The target is an SCP2 domain-containing protein from Streptosporangiales.

Target sequence: MGETLPPDHDNAEQLRGMLHAVGTPDELRQLLEAPGVDDAVITQFVQTVGVDDVLDRVFTLMGTRFIPEKAGKDGGSVQWNIDTPEGVRTYHLLIAGGTAQGRRGAPDKAKVTLGMSLPNLLRLCAGRLNGVTGVMTGKIKISGDMMFGAKMQGWFDYS

Starting minibinder: MKKLKKILKMMLDILDEIYDNGEFPEEKLMSFFKYLKGLSEKEKKEVQKLAEKVVKKYEKLKKKQ

In silico complex, binder last:
């Protein structure tokens, strides 16, 4: 039997510390690929840490992985609707002026809107869910400027 | 149905570019998304079911070689 145990009463702070120590997609990937980790384990982990804290971290780190040279002059606000057990959480990523900035809430005008489960968001950020195949299979729902959505995955560093 | 056969070919062409060439197949994706927009909601759901099977099988074959 693996040593992956359910959280106990002290694990939330330890897990939160581990999450905040994750700064790269590779480190995220290692957490997601640990033995016994599936959607349920991921969801329970995120709920133990705090859904909003995890998502704030994800969208902050996403911005730090942006490669302005690959986006060129393309830009706009990307809306992200993330399905969680506590309801849908909406964030947006503002891509402008050589930066990508994550923020809570819907933008004034979304160029593209992406929808996905919280585990699939983490897999996408870890480079384990391909954005194109995610859309093909319905794991990622996309509306608006779909080509912009497809191109933007190439503007981020997954190393 | 003719629509499913066409979309299957489009999917396979896109997957070949992604996994074999390592390039972003912009024109093929444009055609694919444009074609999807012309489908009914029922047809889009059928395409998603097909895509789940195709992508799973395709990735399995590429990883085993």
């Amino acid at each position: 039997m693996g040593e992956t145990l359910p959280p106990d009463h002290d694990n939330a702070e330890q897990l939160r510390g581990m999450l905040h120590a994750v700064g790269t997609p590779d480190e995220l990937r290692q957490l997601l690929e640990a033995p016994g980790v599936d959607d349920a384990v991921i969801t329970q982990f995120v709920q133990t840490v705090g859904v909003d804290d995890v998502l704030d971290r994800v969208f902050t780190l996403m911005g730090t992985r942006f490669i302005p040279e690959k986006a060129g002059k393309d830009g706009g606000s990307v809306q992200w609707n993330i399905d969680t057990p506590e309801g849908v959480r909406t964030y947006h990523l503002l891509i402008a002026g050589g930066t990508a900035q994550g923020r809570r809430g819907a933008p004034d005008k979304a160029k593209v809107t992406l929808g996905m489960s919280l585990p699939n968001l983490l897999r996408l950020c870890a480079g384990r869910l391909n954005g194109v195949t995610g859309v093909m299979t319905g794991k990622i729902k996309i509306s608006g400027d779909m080509m912009f959505g497809a191109k933007m995955q190439g503007w981020f560093d997954y190393s | 149905m003719k629509k499913l056969k066409k979309i299957l070919k489009m999917m396979l062409d896109i997957l070949d570019e992604i996994y074999d060439n390592g390039e972003f197949p912009e024109e093929k994706l444009m055609s694919f998304f444009k074609y999807l927009k012309g489908l009914s909601e029922k047809e889009k759901k059928e395409v998603q079911k097909l895509a789940e099977k195709v992508v799973k099988k395709y990735e399995k074959l590429k990883k085993k070689q």

All structures and outcomes here are computed, and none has been confirmed by experiment.

The binder with M30A is predicted to be a comparable hit to the starting design, our first template. Met30, in the binder's second helix, rests against target Met147, which alanine only grazes. The long side chain seems dispensable, but without a gain the template stays.

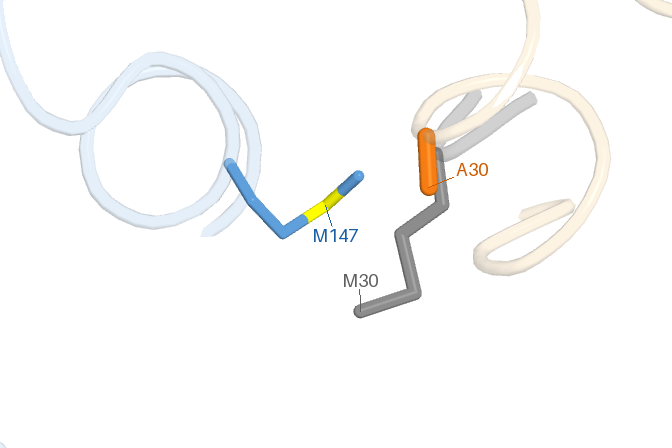
M30A beside target Met147, with the old side chain in gray, the new one in orange and target residues in blue. Here and below, any dashes link polar atoms that lie close in one sampled model; the discussion ignores those that don't recur across predictions.

Against the target, the F32I variant is predicted to perform far worse than the template. Binder Phe32, also in helix 2, lies against target Met136, and with isoleucine no reliable complex emerges. Methionine sulfur pairs well with aromatic rings, and a smaller, branched side chain may be a poor substitute.

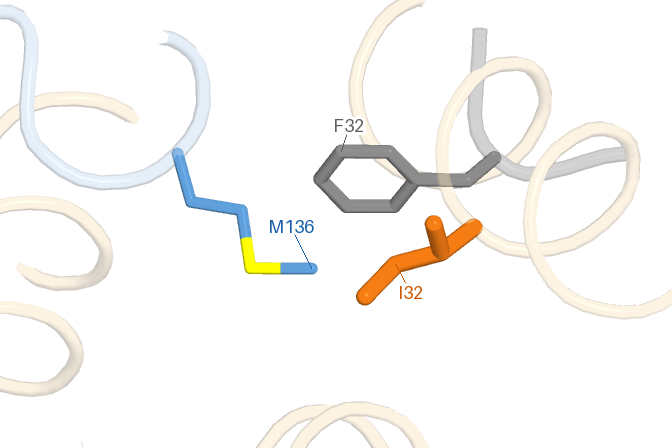
F32I with target Met136.

Here's the takeaway for A51S: predicted binding deteriorates. Ala51, in the binder's third helix, touches target Met136 and Thr137. Serine leaves the pose uncertain, perhaps because this close contact has little room for a hydroxyl.

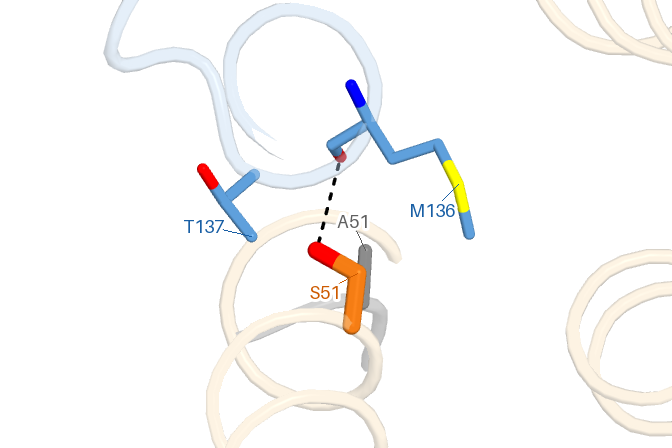
A51S with target Met136 and Thr137.

The L29I swap boosts predicted affinity. In helix 2, binder Leu29 contacts target Val132. Isoleucine keeps that contact and adds target Met147, which binder Phe33 gives up. Moving the branch point probably fits the same hydrophobic bulk better to this surface. This variant becomes the template.

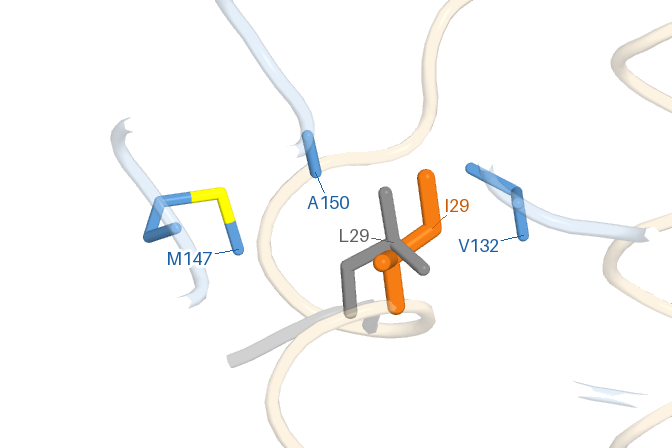
L29I with target Val132, Met147 and Ala150.

The binder with I18V is a far weaker predicted hit than the template. Ile18, in the binder's first helix, leans on target Val132, and the valine variant has no dependable pose. That one missing carbon may be needed to reach the target or to support the binder's own helices.

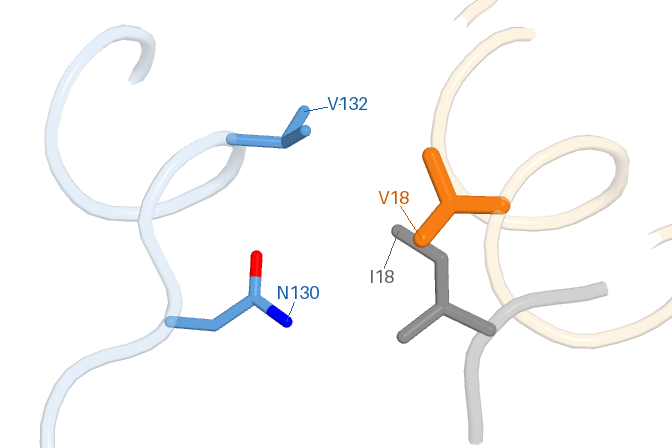
I18V with target Asn130 and Val132.

The F33Y/E52N variant performs far worse than the template in the prediction. Binder Phe33, in helix 2, sits on target Val135, Met146 and Ala150, while binder Glu52, in helix 3, touches target Thr137. After the swaps the pose shifts: Tyr33 meets target Thr137 and Gly138, Asn52 just brushes target Arg128 and Thr133, and binder Glu26 loses its salt bridge to target Lys151. A hydroxyl may be unwelcome on Phe33's nonpolar patch, but the two swaps cannot be judged separately.

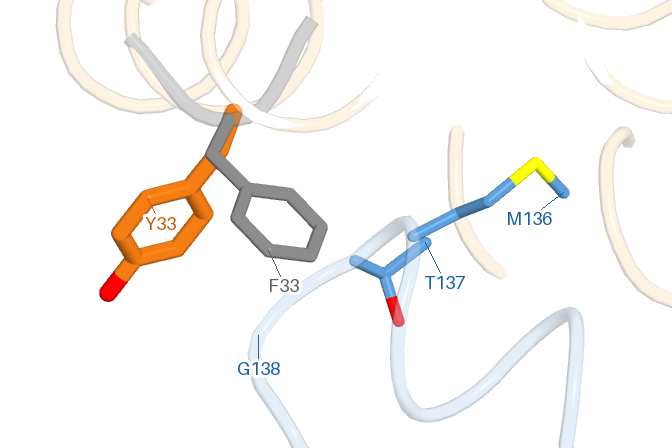
F33Y with target Met136, Thr137 and Gly138, the old binder laid onto the new pose.

With E59D, predicted binding holds steady. Neither acid at this helix 3 position makes a lasting target contact, so shortening it plausibly costs little. Binder Glu26 picks up a contact with target Met147, to no clear benefit, and the template stays.

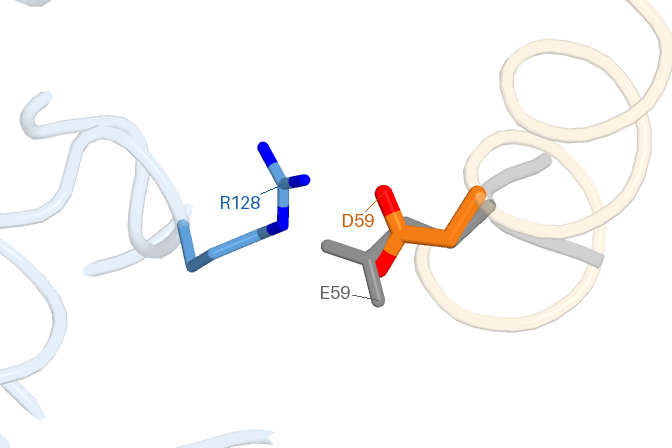
E59D with target Arg128.

The I29K/E59A pair severely compromises predicted affinity. Binder Ile29 had covered target Val132 and Met147, whereas binder Glu59 had no stable partner, and now no convincing pose is found. A charge among hydrophobic side chains is the likelier cause, though neither swap is tested alone.

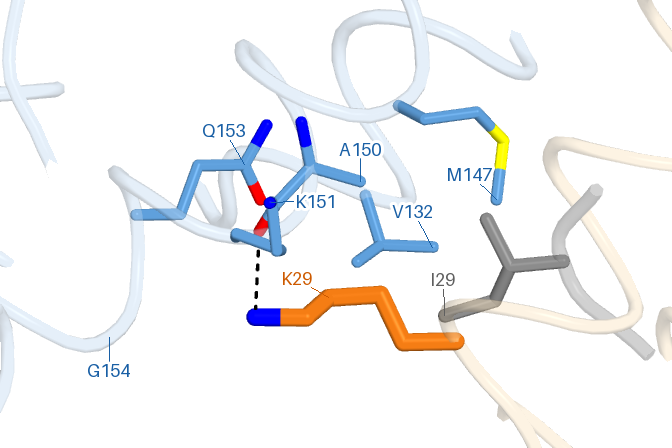
I29K with target Val132, Met147, Ala150 and their neighbors.

The binder with F33I is predicted to be a far weaker hit than the template. The ring's contacts with target Val135, Met146 and Ala150 give way to an uncertain pose. Hydrophobicity alone appears insufficient here: isoleucine branches next to the backbone, which may be the wrong shape.

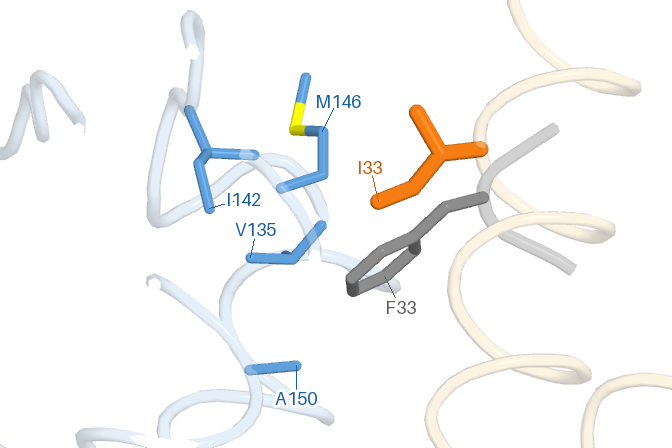
F33I with target Val135, Ile142, Met146 and Ala150.

Against the target, the Q48Y variant is predicted to perform far better than the template. Gln48, in the binder's third helix, touches target Thr137 and Gly138. Tyrosine keeps both and adds target Met136. Elsewhere, binder Met30 gains target Met146, and binder Glu52 forms a salt bridge with target Lys139. Glycine leaves the backbone exposed, so a flat ring can probably settle closely where the target's helix turns into a loop. The swap joins L29I in the template.

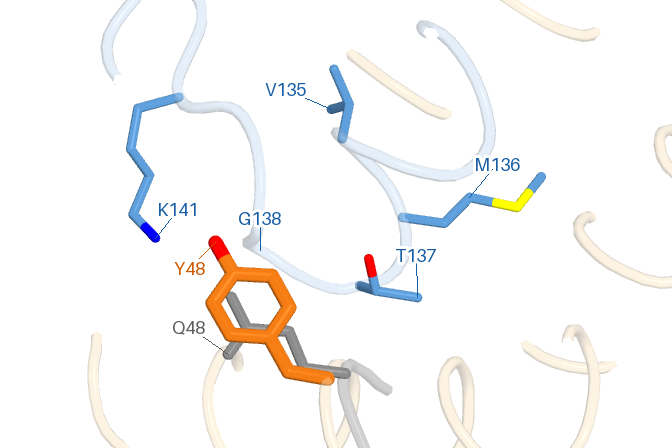
Q48Y with target Met136, Thr137, Gly138 and their neighbors.

The takeaway for Y48S is that predicted binding deteriorates sharply. Binder Ser48 touches target Thr137 and hydrogen-bonds to its backbone, but loses the ring's contacts with target Met136 and Gly138. One hydrogen bond apparently cannot replace that broad coverage.

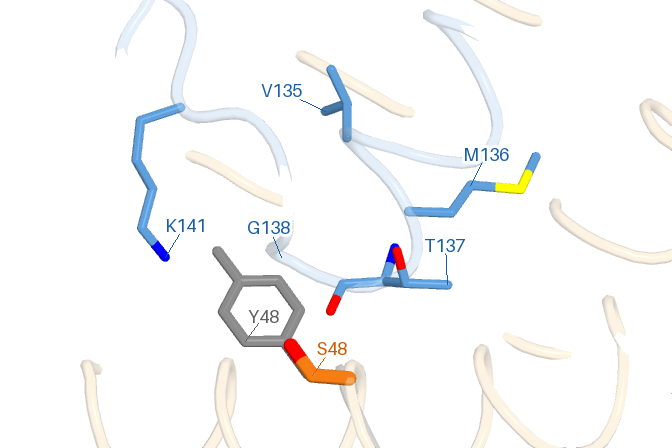
Y48S with target Met136, Thr137, Gly138 and their neighbors.

The M30A/A51G pair boosts predicted affinity. Binder Ala30 keeps target Met147 but gives up Met146, and binder Gly51 only skims target Met136 and Thr137. Elsewhere, binder Phe24, Glu27 and Ile29 gain target Gln153, Met147 and Ala150 respectively, while binder Tyr48 loses target Met136. Smaller side chains may let the binder settle differently, which would fit serine's poor showing at position 51. M30A alone was neutral, but on an earlier template, so we cannot assign the gain to A51G. Both swaps enter the template.

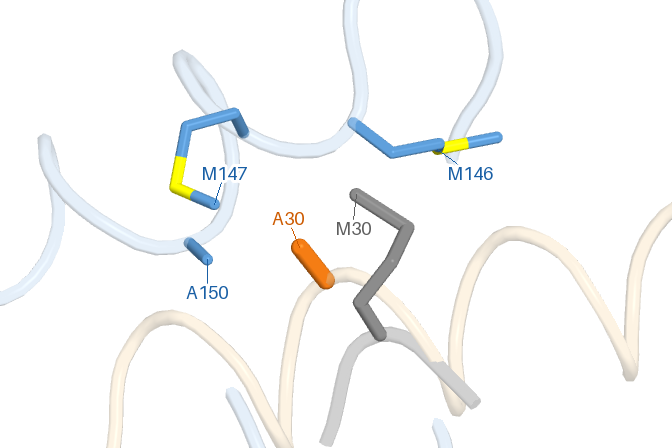
M30A with target Met146, Met147 and Ala150.

The binder with K34M/E52Q is a comparable predicted hit to the template. In binder helix 2, methionine touches target Met146 just as lysine did. Binder Gln52 stays on target Thr137, trading the salt bridge with target Lys139 for a hydrogen bond to the Thr137 backbone, and binder Glu27 loses target Met147. The salt bridge looks replaceable, at least in this pairing. The template stays.

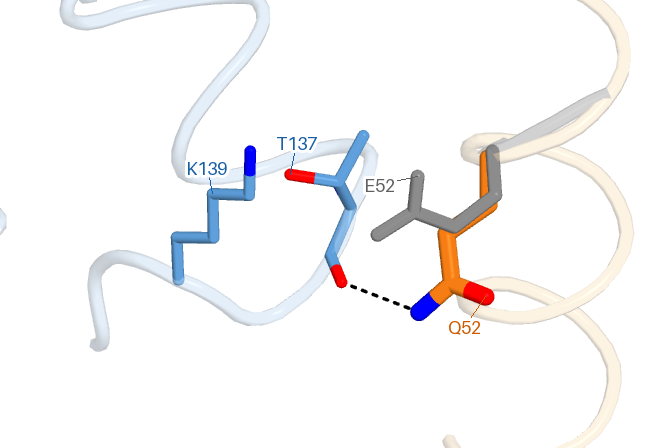
E52Q with target Thr137 and Lys139.

The F33R variant is predicted to perform worse than the template. By now binder Phe33 contacts target Val135, Ile142, Met146 and Ala150. Arginine, in a different pose, hydrogen-bonds to the backbone of target Val135 and Ile140 and rests on Gly138. The charged group finds polar partners, but these seem not to repay the lost hydrophobic packing.

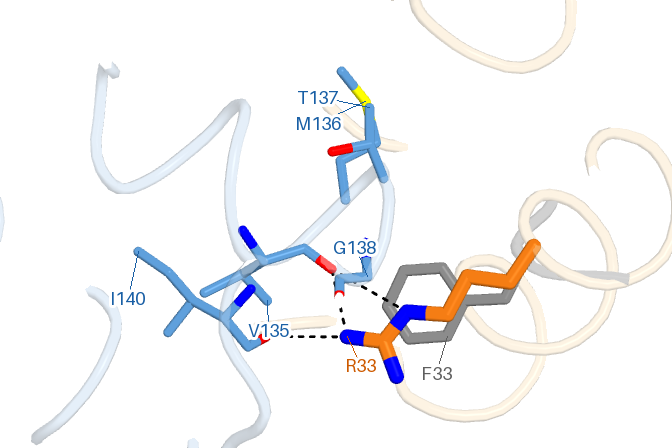
F33R with target Val135, Gly138, Ile140 and their neighbors, the old binder laid onto the new pose.

For F33L, predicted binding holds steady. Leucine keeps all four of the ring's target partners, although binder Glu27 loses target Met147 and binder Glu52 loses its salt bridge. Aromaticity therefore seems optional. Leucine, like phenylalanine, branches one carbon farther out than isoleucine, which may explain the contrast with F33I, though that was tested on an earlier template. Phe33 stays.

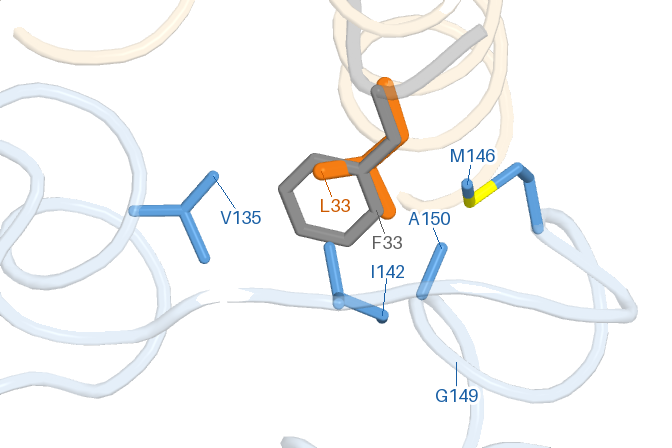
F33L with target Val135, Ile142, Met146, Gly149 and Ala150.

The F24L/K37E pair spares predicted affinity. In the binder's loop, Phe24 touches target Val132 and Gln153, and leucine retains only Gln153. At binder position 37, in helix 2, glutamate contacts target Met146 as lysine did, suggesting that the carbon chain matters more than the charge. Neither swap is kept.

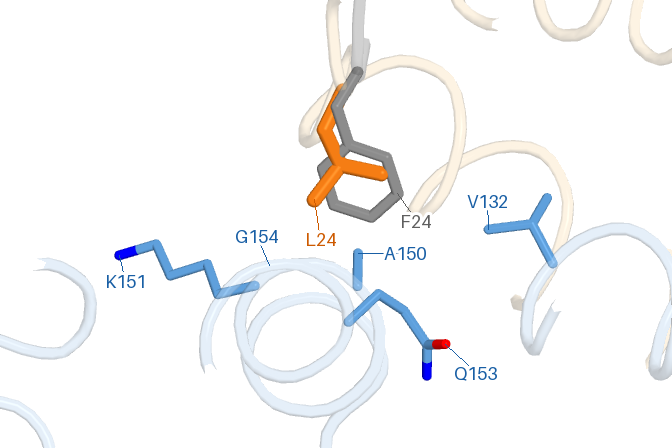
F24L with target Val132, Gln153 and their neighbors.

The binder with E27V is predicted to be a comparable hit to the template. Glu27, in binder helix 2, lies against target Met147, which the shorter valine hardly reaches. This contact seems to contribute little, and the template stands.

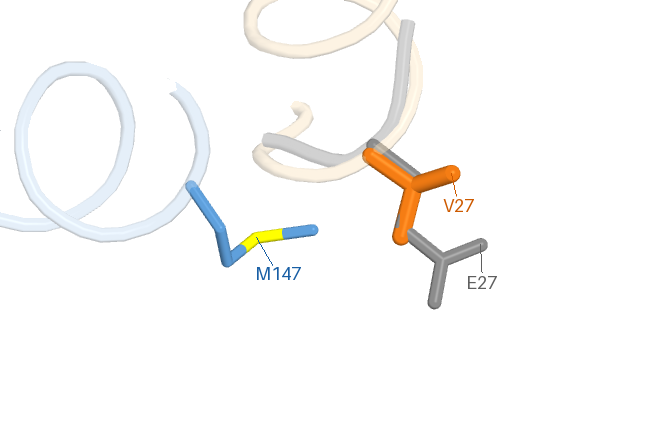
E27V with target Met147.

The best design overall carries L29I/M30A/Q48Y/A51G. It has a confidently modelled interface and is predicted to bind far better than the starting design.

Final sequence: MKKLKKILKMMLDILDEIYDNGEFPEEKIASFFKYLKGLSEKEKKEVYKLGEKVVKKYEKLKKKQ

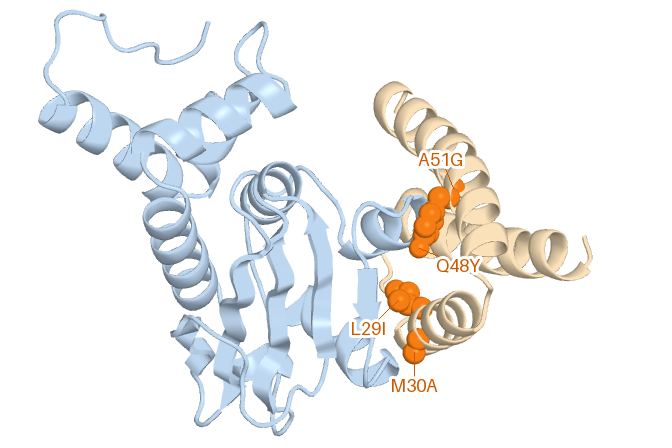
The final complex, with the target in pale blue, the binder in pale orange and side chains that differ from the start as orange spheres.

What does this target want from a binder? The predictions favor well-fitted hydrophobic side chains over its methionine-rich surface. Binder Ile18 and Ile29 cover target Val132, while binder Phe32 meets target Met136 alongside binder Met11, Ile14 and Leu15, which were not varied. Binder position 33 suits phenylalanine or leucine, against target Val135, Ile142, Met146 and Ala150. Tyrosine at binder position 48, over target Thr137, Gly138 and Lys141, gives the largest predicted gain, and alanine at 30 with glycine at 51 helps as a pair. Binder positions 24, 27, 34, 37, 52 and 59 each tolerate at least one swap, some tested only in pairs.

The predictions argue against shortening binder Ile18, putting isoleucine at 32 or 33, arginine at 33, or serine at 48 or 51. Lysine at 29 and tyrosine at 33 are also suspect, though each was seen only with a second swap. In these models, new hydrogen bonds do not make up for the loss of well-fitted packing.